# A minibinder for a Pricia DUF4174 domain-containing protein

Target sequence: MKFPILILILLSTMLPRNSTAQSLADYQWKNRILLLVDANSNTDALQSQLAELTSDKTALKERDLLIFRVTPDAVYASDGNTSKLKAVNIYDDCGLDLDFKGTLLLGKDGGVKLKKPFEVSSQAVFDLIDGMPMRRSEMRESGKN

Starting binder, 63 residues: MSEPEETALLLIDAFYYLKNRIKEAEDDGDDEAAERGKEALEELMEIFTAHAKADADTGIIWW

Backbone model:
Amino acid sequence: MKFPILILILLSTMLPRNSTAQSLADYQWKNRILLLVDANSNTDALQSQLAELTSDKTALKERDLLIFRVTPDAVYASDGNTSKLKAVNIYDDCGLDLDFKGTLLLGKDGGVKLKKPFEVSSQAVFDLIDGMPMRRSEMRESGKN
Amino acid sequence: MSEPEETALLLIDAFYYLKNRIKEAEDDGDDEAAERGKEALEELMEIFTAHAKADADTGIIWW
């Protein structure tokens, strides 16, 4: 008997924490995150990168990908609506200079897996994710009938 | 394959097993079982977090 599941279940008696704060930690183990970082949320470079990544919405959903546009002043959802995420916290947590411009990929652990200037192909992003052991397990579970 | 890699794969399988059990409890309307499952999942995710930090230099992109 190597590792009984019942022990893990019994150790999980803690009450849920009440949290209204929005942070990247709220997505940990739920989503992978694409951060499109620029001086403004509507620059030509950011918009071209966004268009490249959103060309296949099914591929994004299958990989649990969310997209945020990040500027030094504010964070926006992919559709341009203001997010409750705080830009200062993202720059600090991801180690970004205020003049950085480019695409980051955060894994489900919240760790930076990719950090490159614009433009990164959607294929490069999807191939990186599809090589992850956790992604391979996800695909096995989604393929069960 | 190293022992830490085998452990990570086992934990990943446990994660998806538990997610499926939570979904089944929700579909059955068993809110108490679903809540217990979600609490167990949170504890498992803390183990993932600790494991991910310890293996950051392995060169394998797990998640």

The site on this DUF4174 domain-containing protein includes a helical stretch from Pro133 to Glu141, loop residues Gln28, Trp29, Lys108, Asp109 and Met132, and strand residues Arg32 and Lys113. The binder meets it with two helices and a C-terminal loop. Every structure and binding outcome here is computed rather than measured.

Each variant is made from and compared with the incumbent, the best design so far. Its mutations carry forward only if it becomes the new incumbent.

## The terminal loop and helix 1

Binder Ile61, in the loop, rests against target Lys113, Leu128 and Met132. Is Ile61→Val a favourable change for binding?

Prediction: Neutral, neither favourable nor harmful. The pose shifts, and the shorter valine keeps target Lys113 and Met132 but loses Leu128, a contact that appears dispensable.

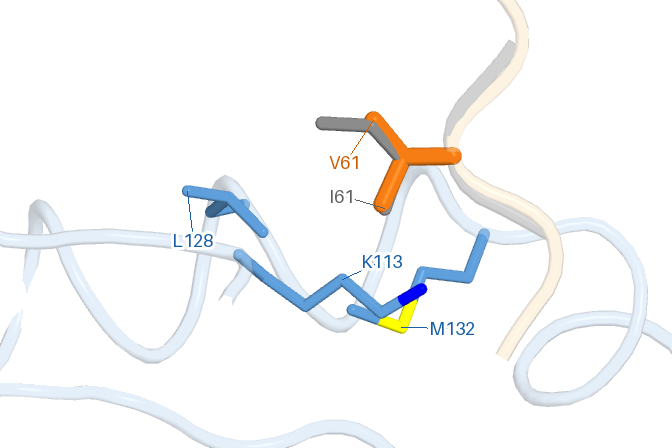
Ile61→Val beside target Lys113, Leu128 and Met132, with the old side chain grey, the new one orange and target residues blue. Each close-up shows one of several predicted models, with close polar atoms joined by dashes; the discussion ignores those that don't recur across predictions.

Binder Ile12, in helix 1, packs against target Pro133 and Met134, while Ile47 in helix 2 makes no steady contact. Do Ile12→Val and Ile47→Leu together weaken or strengthen the grip?

Prediction: They weaken it, and the complex cannot be modelled reliably. Trimming a hydrophobic contact at position 12 is a plausible cause, but neither mutation is tested alone.

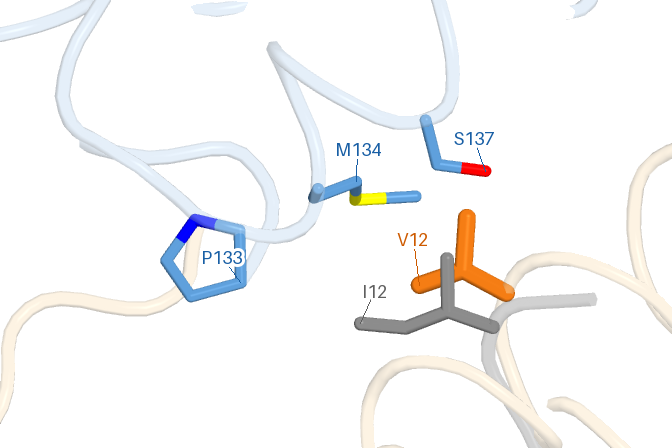
Ile12→Val with target Pro133, Met134 and Ser137.

Binder Asp13, in helix 1, forms a salt bridge with target Arg140, and Ala40 in helix 2 has no regular partner. What do Asp13→Asn and Ala40→Thr do to binding?

Prediction: Nothing notable. Asn13 hydrogen-bonds to target Arg140, Thr40 stays unengaged, and binder Trp63 loses its backbone hydrogen bond to target Arg32. A neutral polar group seems able to stand in for the charge.

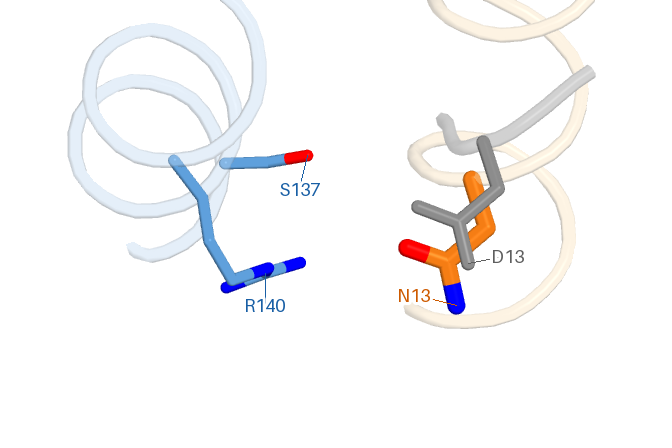
Asp13→Asn with target Ser137 and Arg140.

## Helix 2 and the surface around target Trp29

Binder Arg36, in helix 2, makes no lasting contact with the target. Is the Arg36→Gln variant predicted to strengthen or weaken binding?

Prediction: Neither; binding stays about the same. Glutamine finds no partner either, so this charge probably matters little to the interface.

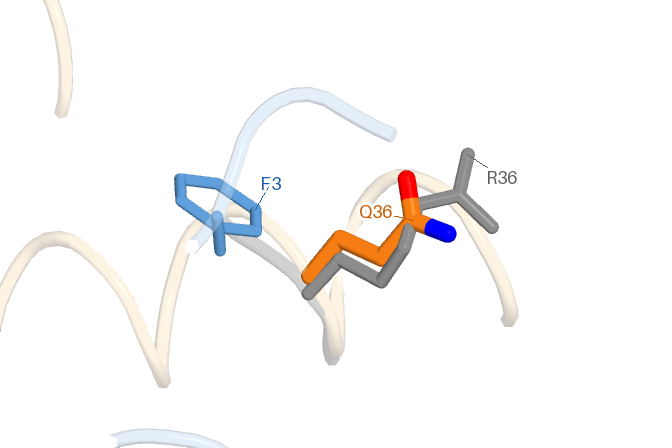
Arg36→Gln with target Phe3, the old binder overlaid on the new pose.

Binder Thr49, in helix 2, hydrogen-bonds to target Gln28 and Trp29. Is Thr49→Gln favourable for binding?

Prediction: No, unfavourable. No trustworthy pose emerges, so the new contacts are unknown. Glutamine can also form hydrogen bonds, but may be too long for the spacing that suits threonine.

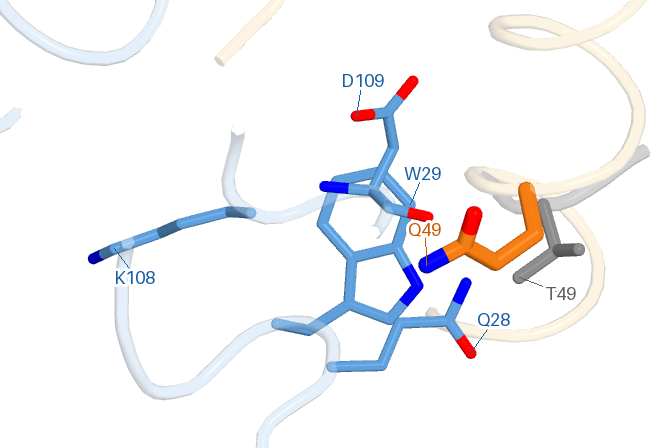
Thr49→Gln with target Gln28, Trp29, Lys108 and Asp109, the variant overlaid on the earlier design's pose.

In helix 2, binder Met45 lies against target Trp29 and makes a backbone hydrogen bond to it, while binder Glu39 has no steady contact. Do Glu39→Ile and Met45→Tyr tighten or loosen the grip?

Prediction: They loosen it, leaving the binder's placement uncertain. A rigid ring may fit poorly beside target Trp29, although this pair cannot separate the two mutations.

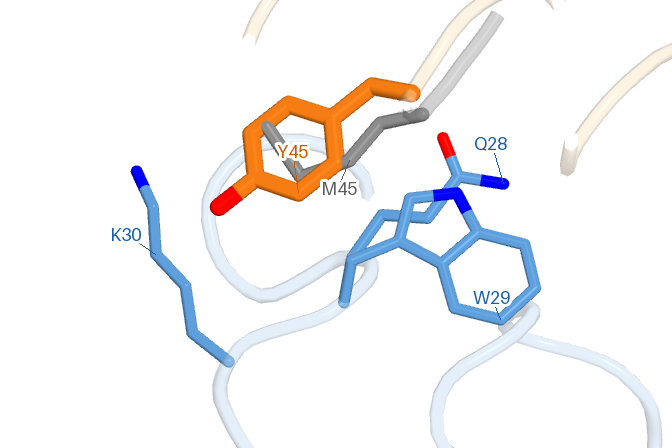
Met45→Tyr with target Gln28, Trp29 and Lys30.

Neither Arg36 nor Ile47, both in the binder's helix 2, consistently touches the target. What do Arg36→Tyr and Ile47→Ala do to binding?

Prediction: Binding holds steady. Neither new residue engages the target, and binder Trp63 loses its backbone hydrogen bond to target Arg32. The tolerance at position 47 adds to the suspicion that Ile12→Val is the costly half of the earlier pair.

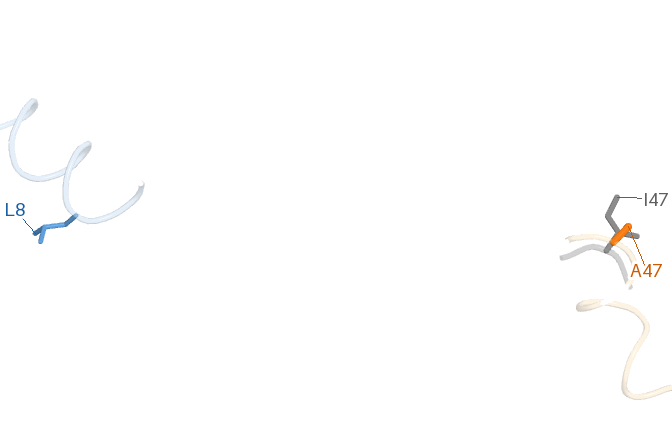
Ile47→Ala with target Leu8.

Binder Phe48, in helix 2, leans on target Trp29. Binder Trp63, ending the loop, touches target Trp29, Asp109 and Met134, with backbone hydrogen bonds to Arg32 and to the main chain of Lys108. Is the variant with Phe48→Met and Trp63→Tyr predicted to bind more or less strongly?

Prediction: More strongly, and it becomes the incumbent. Both new residues keep all those interactions, so the contacts do not explain the gain. A flexible chain and a smaller ring may fit better around target Trp29, but neither can take the credit alone.

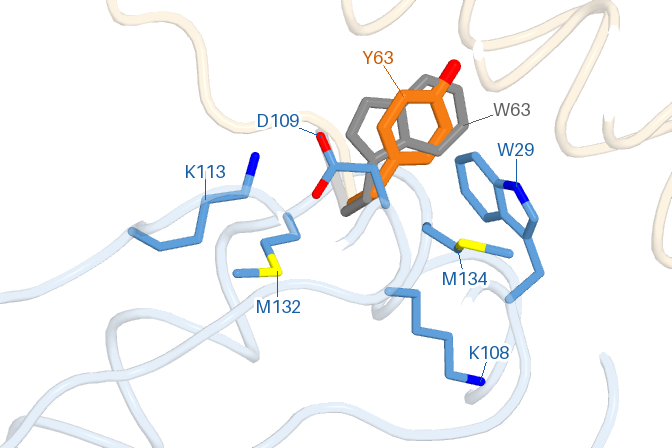
Trp63→Tyr with target Trp29, Lys108, Asp109, Lys113, Met132 and Met134.

## The contact faces of both helices

In helix 1, binder Tyr16 covers target Met134, Ser137, Glu138 and Glu141 and hydrogen-bonds to Glu138. Binder Asn20 hydrogen-bonds to target Glu141. Are Tyr16→His and Asn20→Tyr favourable together?

Prediction: They are neutral. His16 loses target Met134 and the bond to Glu138, but still packs against Ser137, Glu138 and Glu141 and gains a hydrogen bond to Ser137. Binder Tyr20 has no steady contact. Keeping a ring and adding a bond may offset the losses.

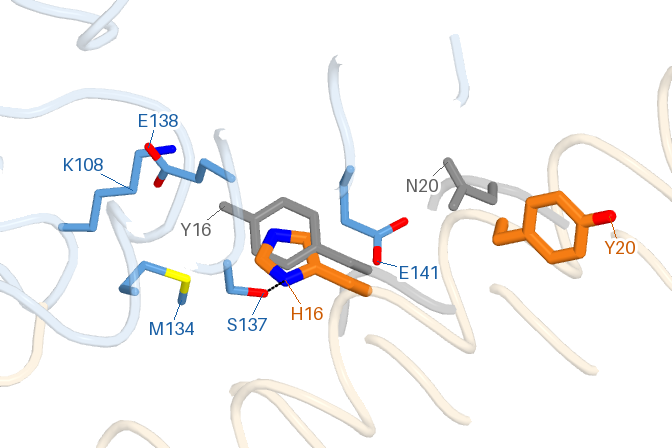
Tyr16→His and Asn20→Tyr with target Lys108, Met134, Ser137, Glu138 and Glu141.

Binder Met45 meets target Trp29 through packing and a backbone hydrogen bond. Does Met45→Tyr alone weaken or strengthen the grip?

Prediction: It weakens it. Tyr45 still touches target Trp29, but the hydrogen bond goes, and binder Tyr16 loses contact with target Met134. The bulky ring may nudge the binder enough to disturb packing on the other helix.

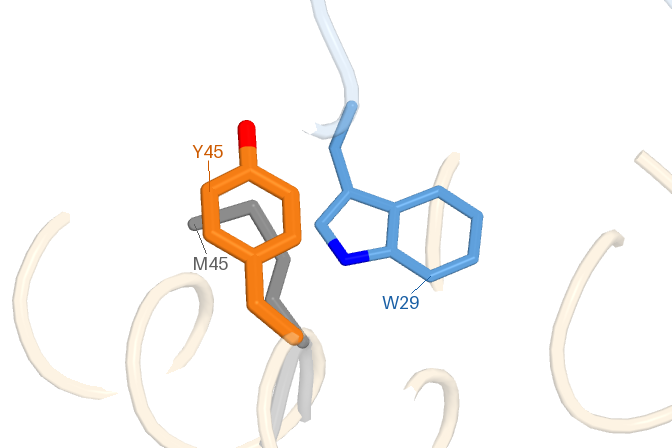
Met45→Tyr with target Trp29, the old binder overlaid on the new pose.

Binder Thr49 hydrogen-bonds to target Gln28 and Trp29. What does Thr49→Tyr do to binding?

Prediction: It weakens binding. Tyrosine loses the bonds and only grazes target Gln28, Trp29 and Asp109. Taken with the glutamine variant, this suggests that the polar group must sit close to the helix.

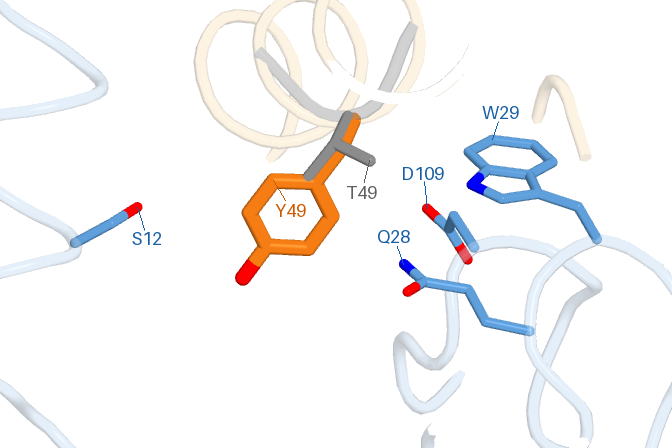
Thr49→Tyr with target Ser12, Gln28, Trp29 and Asp109, the old binder overlaid on the new pose.

Binder Tyr16 spans target Met134, Ser137, Glu138 and Glu141, bonding to Glu138. Binder Tyr63 contacts target Trp29, Asp109 and Met134, with backbone bonds to Arg32 and Lys108. Are Tyr16→Gln and Tyr63→Ile predicted to strengthen or weaken binding?

Prediction: To weaken it. Gln16 retains only target Glu141. Ile63 touches target Trp29, Lys108, Asp109 and Met134 but lacks the backbone bonds. Binder Lys19 also approaches the like-charged target Lys108, and binder Ile61 loses target Leu128. Removing either ring could account for the decline.

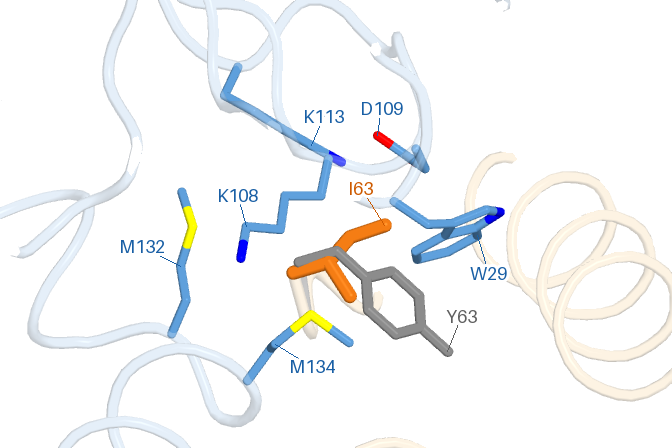
Tyr63→Ile with target Trp29, Lys108, Asp109, Lys113, Met132 and Met134.

Binder Leu9, in helix 1, just brushes target Pro133. Is Leu9→Phe a favourable change?

Prediction: Neither favourable nor harmful. Phenylalanine packs more fully against target Pro133, as aromatic rings often do with proline, but extra contact here apparently adds little.

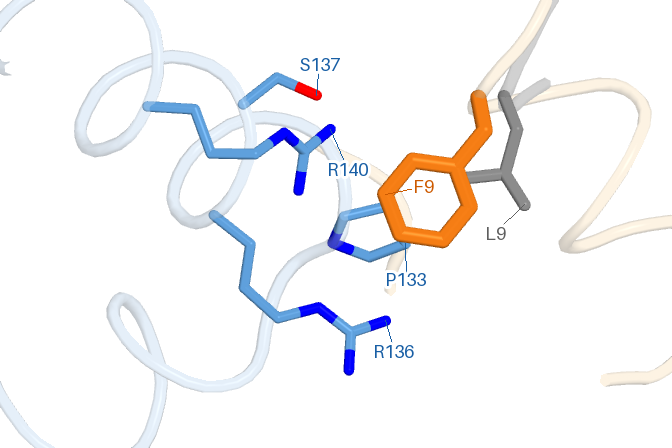
Leu9→Phe with target Pro133, Arg136, Ser137 and Arg140.

Binder Tyr16 hydrogen-bonds to target Glu138 while lying across Met134, Ser137, Glu138 and Glu141. Does Tyr16→Phe weaken or strengthen the grip?

Prediction: It strengthens it, and this variant becomes the incumbent. Phenylalanine keeps all the packing without the hydrogen bond. The ring seems to be what counts, and the hydroxyl's bond may not repay the cost of shedding water.

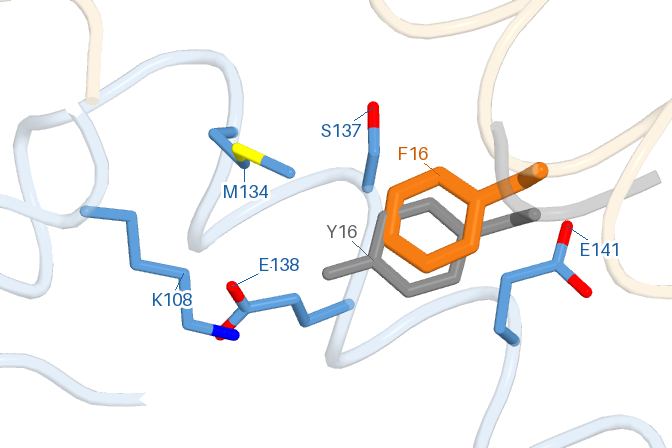
Tyr16→Phe with target Lys108, Met134, Ser137, Glu138 and Glu141.

## The terminal loop and helix 2

Binder Ile61 now touches target Lys113 and Met132. Binder Trp62 sits against target Pro133 and shares a backbone-to-backbone hydrogen bond with Met134. What do Ile61→Pro and Trp62→Leu do to binding?

Prediction: They strengthen binding, and both carry forward. Pro61 contacts target Leu128 and Met132, while Leu62 preserves the tryptophan's interactions. Proline may stiffen the loop, or leucine may fit more easily; their contributions are not separated.

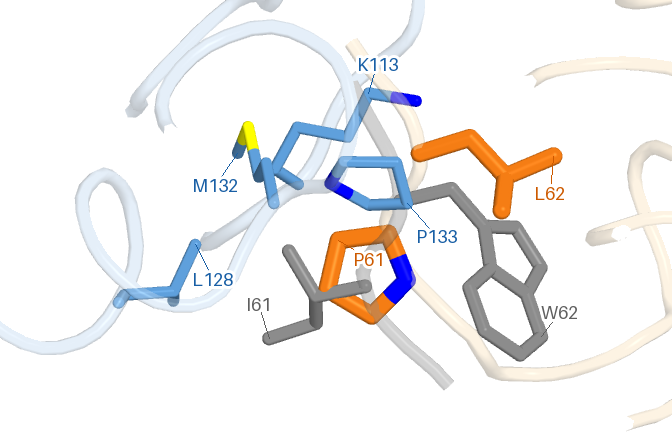
Ile61→Pro and Trp62→Leu with target Lys113, Leu128, Met132 and Pro133.

Binder Asp55, in helix 2, has no steady contact with the target. Is the Asp55→Val variant predicted to strengthen or weaken binding?

Prediction: To strengthen it, making this the incumbent. Valine has no steady partner either, so contacts offer no explanation. An indirect effect on the binder's shape or charge is possible.

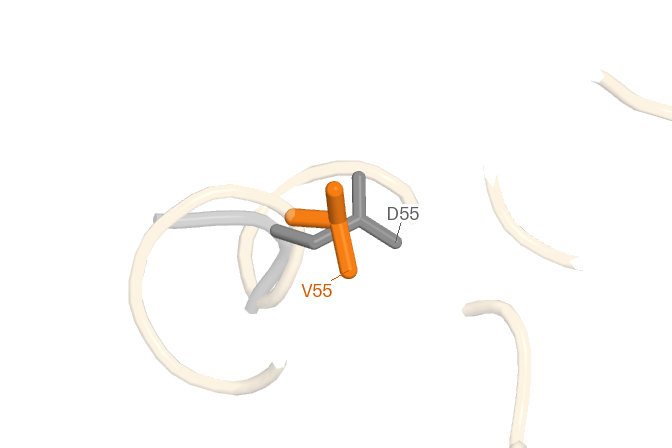
Asp55→Val, with no target residue near enough to draw.

In this incumbent, binder Met45 rests on target Trp29 without the earlier backbone hydrogen bond. Is Met45→Glu favourable for binding?

Prediction: It is neutral. Glutamate also packs against target Trp29, presumably through its methylene groups. Given the tyrosine result, a slim, flexible shape seems more important here than charge.

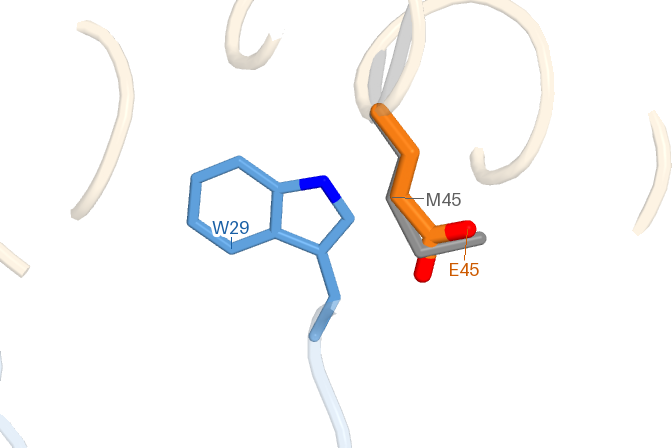
Met45→Glu with target Trp29.

Binder Pro61 now packs against target Met132 alone. Does Pro61→Gln weaken or strengthen the grip?

Prediction: Neither; the grip is essentially unchanged. Gln61 touches target Lys113 and Met132 and hydrogen-bonds to the Lys113 backbone. Binder Glu5 gains contact with target Pro133, while binder Tyr63 loses its backbone bond to target Arg32. These changes may cancel, and proline's rigidity appears not to be essential.

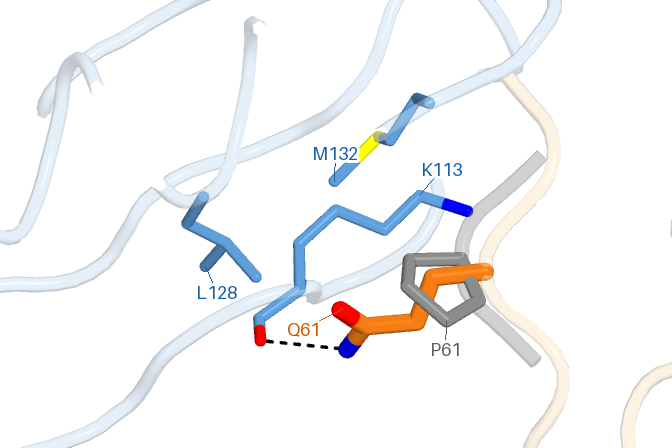
Pro61→Gln with target Lys113, Leu128 and Met132.

## The whole interface

The best design carries Tyr16→Phe, Phe48→Met, Asp55→Val, Ile61→Pro, Trp62→Leu and Trp63→Tyr. Its predicted binding is far better than the starting design's, and its interface is modelled with confidence.

Final sequence: MSEPEETALLLIDAFFYLKNRIKEAEDDGDDEAAERGKEALEELMEIMTAHAKAVADTGIPLY

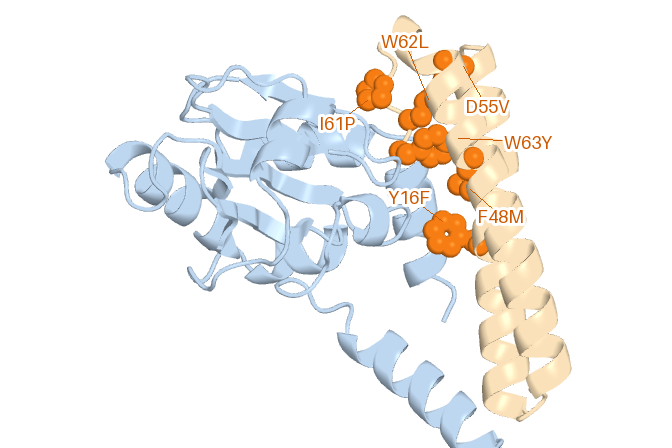
The final complex, with the target pale blue, the binder pale orange and side chains that differ from the start as orange spheres.

Along the target's helix, the predictions favour hydrophobic cover for Pro133 and Met134, supplied by binder Leu9, Ile12, Phe15, Phe16 and Leu62. Binder position 16 suits a ring, with phenylalanine preferred to tyrosine. The polar contacts from binder positions 13 and 20 look replaceable.

Around target Trp29, they favour a flexible chain at binder position 45 and a small hydrogen-bonding threonine at 49, along with Met48 and Tyr63 as a pair. In the loop, binder Leu62 and Tyr63 bond to the backbones of target Met134 and Lys108 respectively, while binder position 61 accepts several side chains. Away from the contacts, valine is preferred to aspartate at binder position 55.

The predictions argue against tyrosine at binder position 45 and long or bulky residues at 49. With less certainty, because the evidence comes from paired mutations, they also discourage shortening Ile12 or giving up the rings at 16 and 63.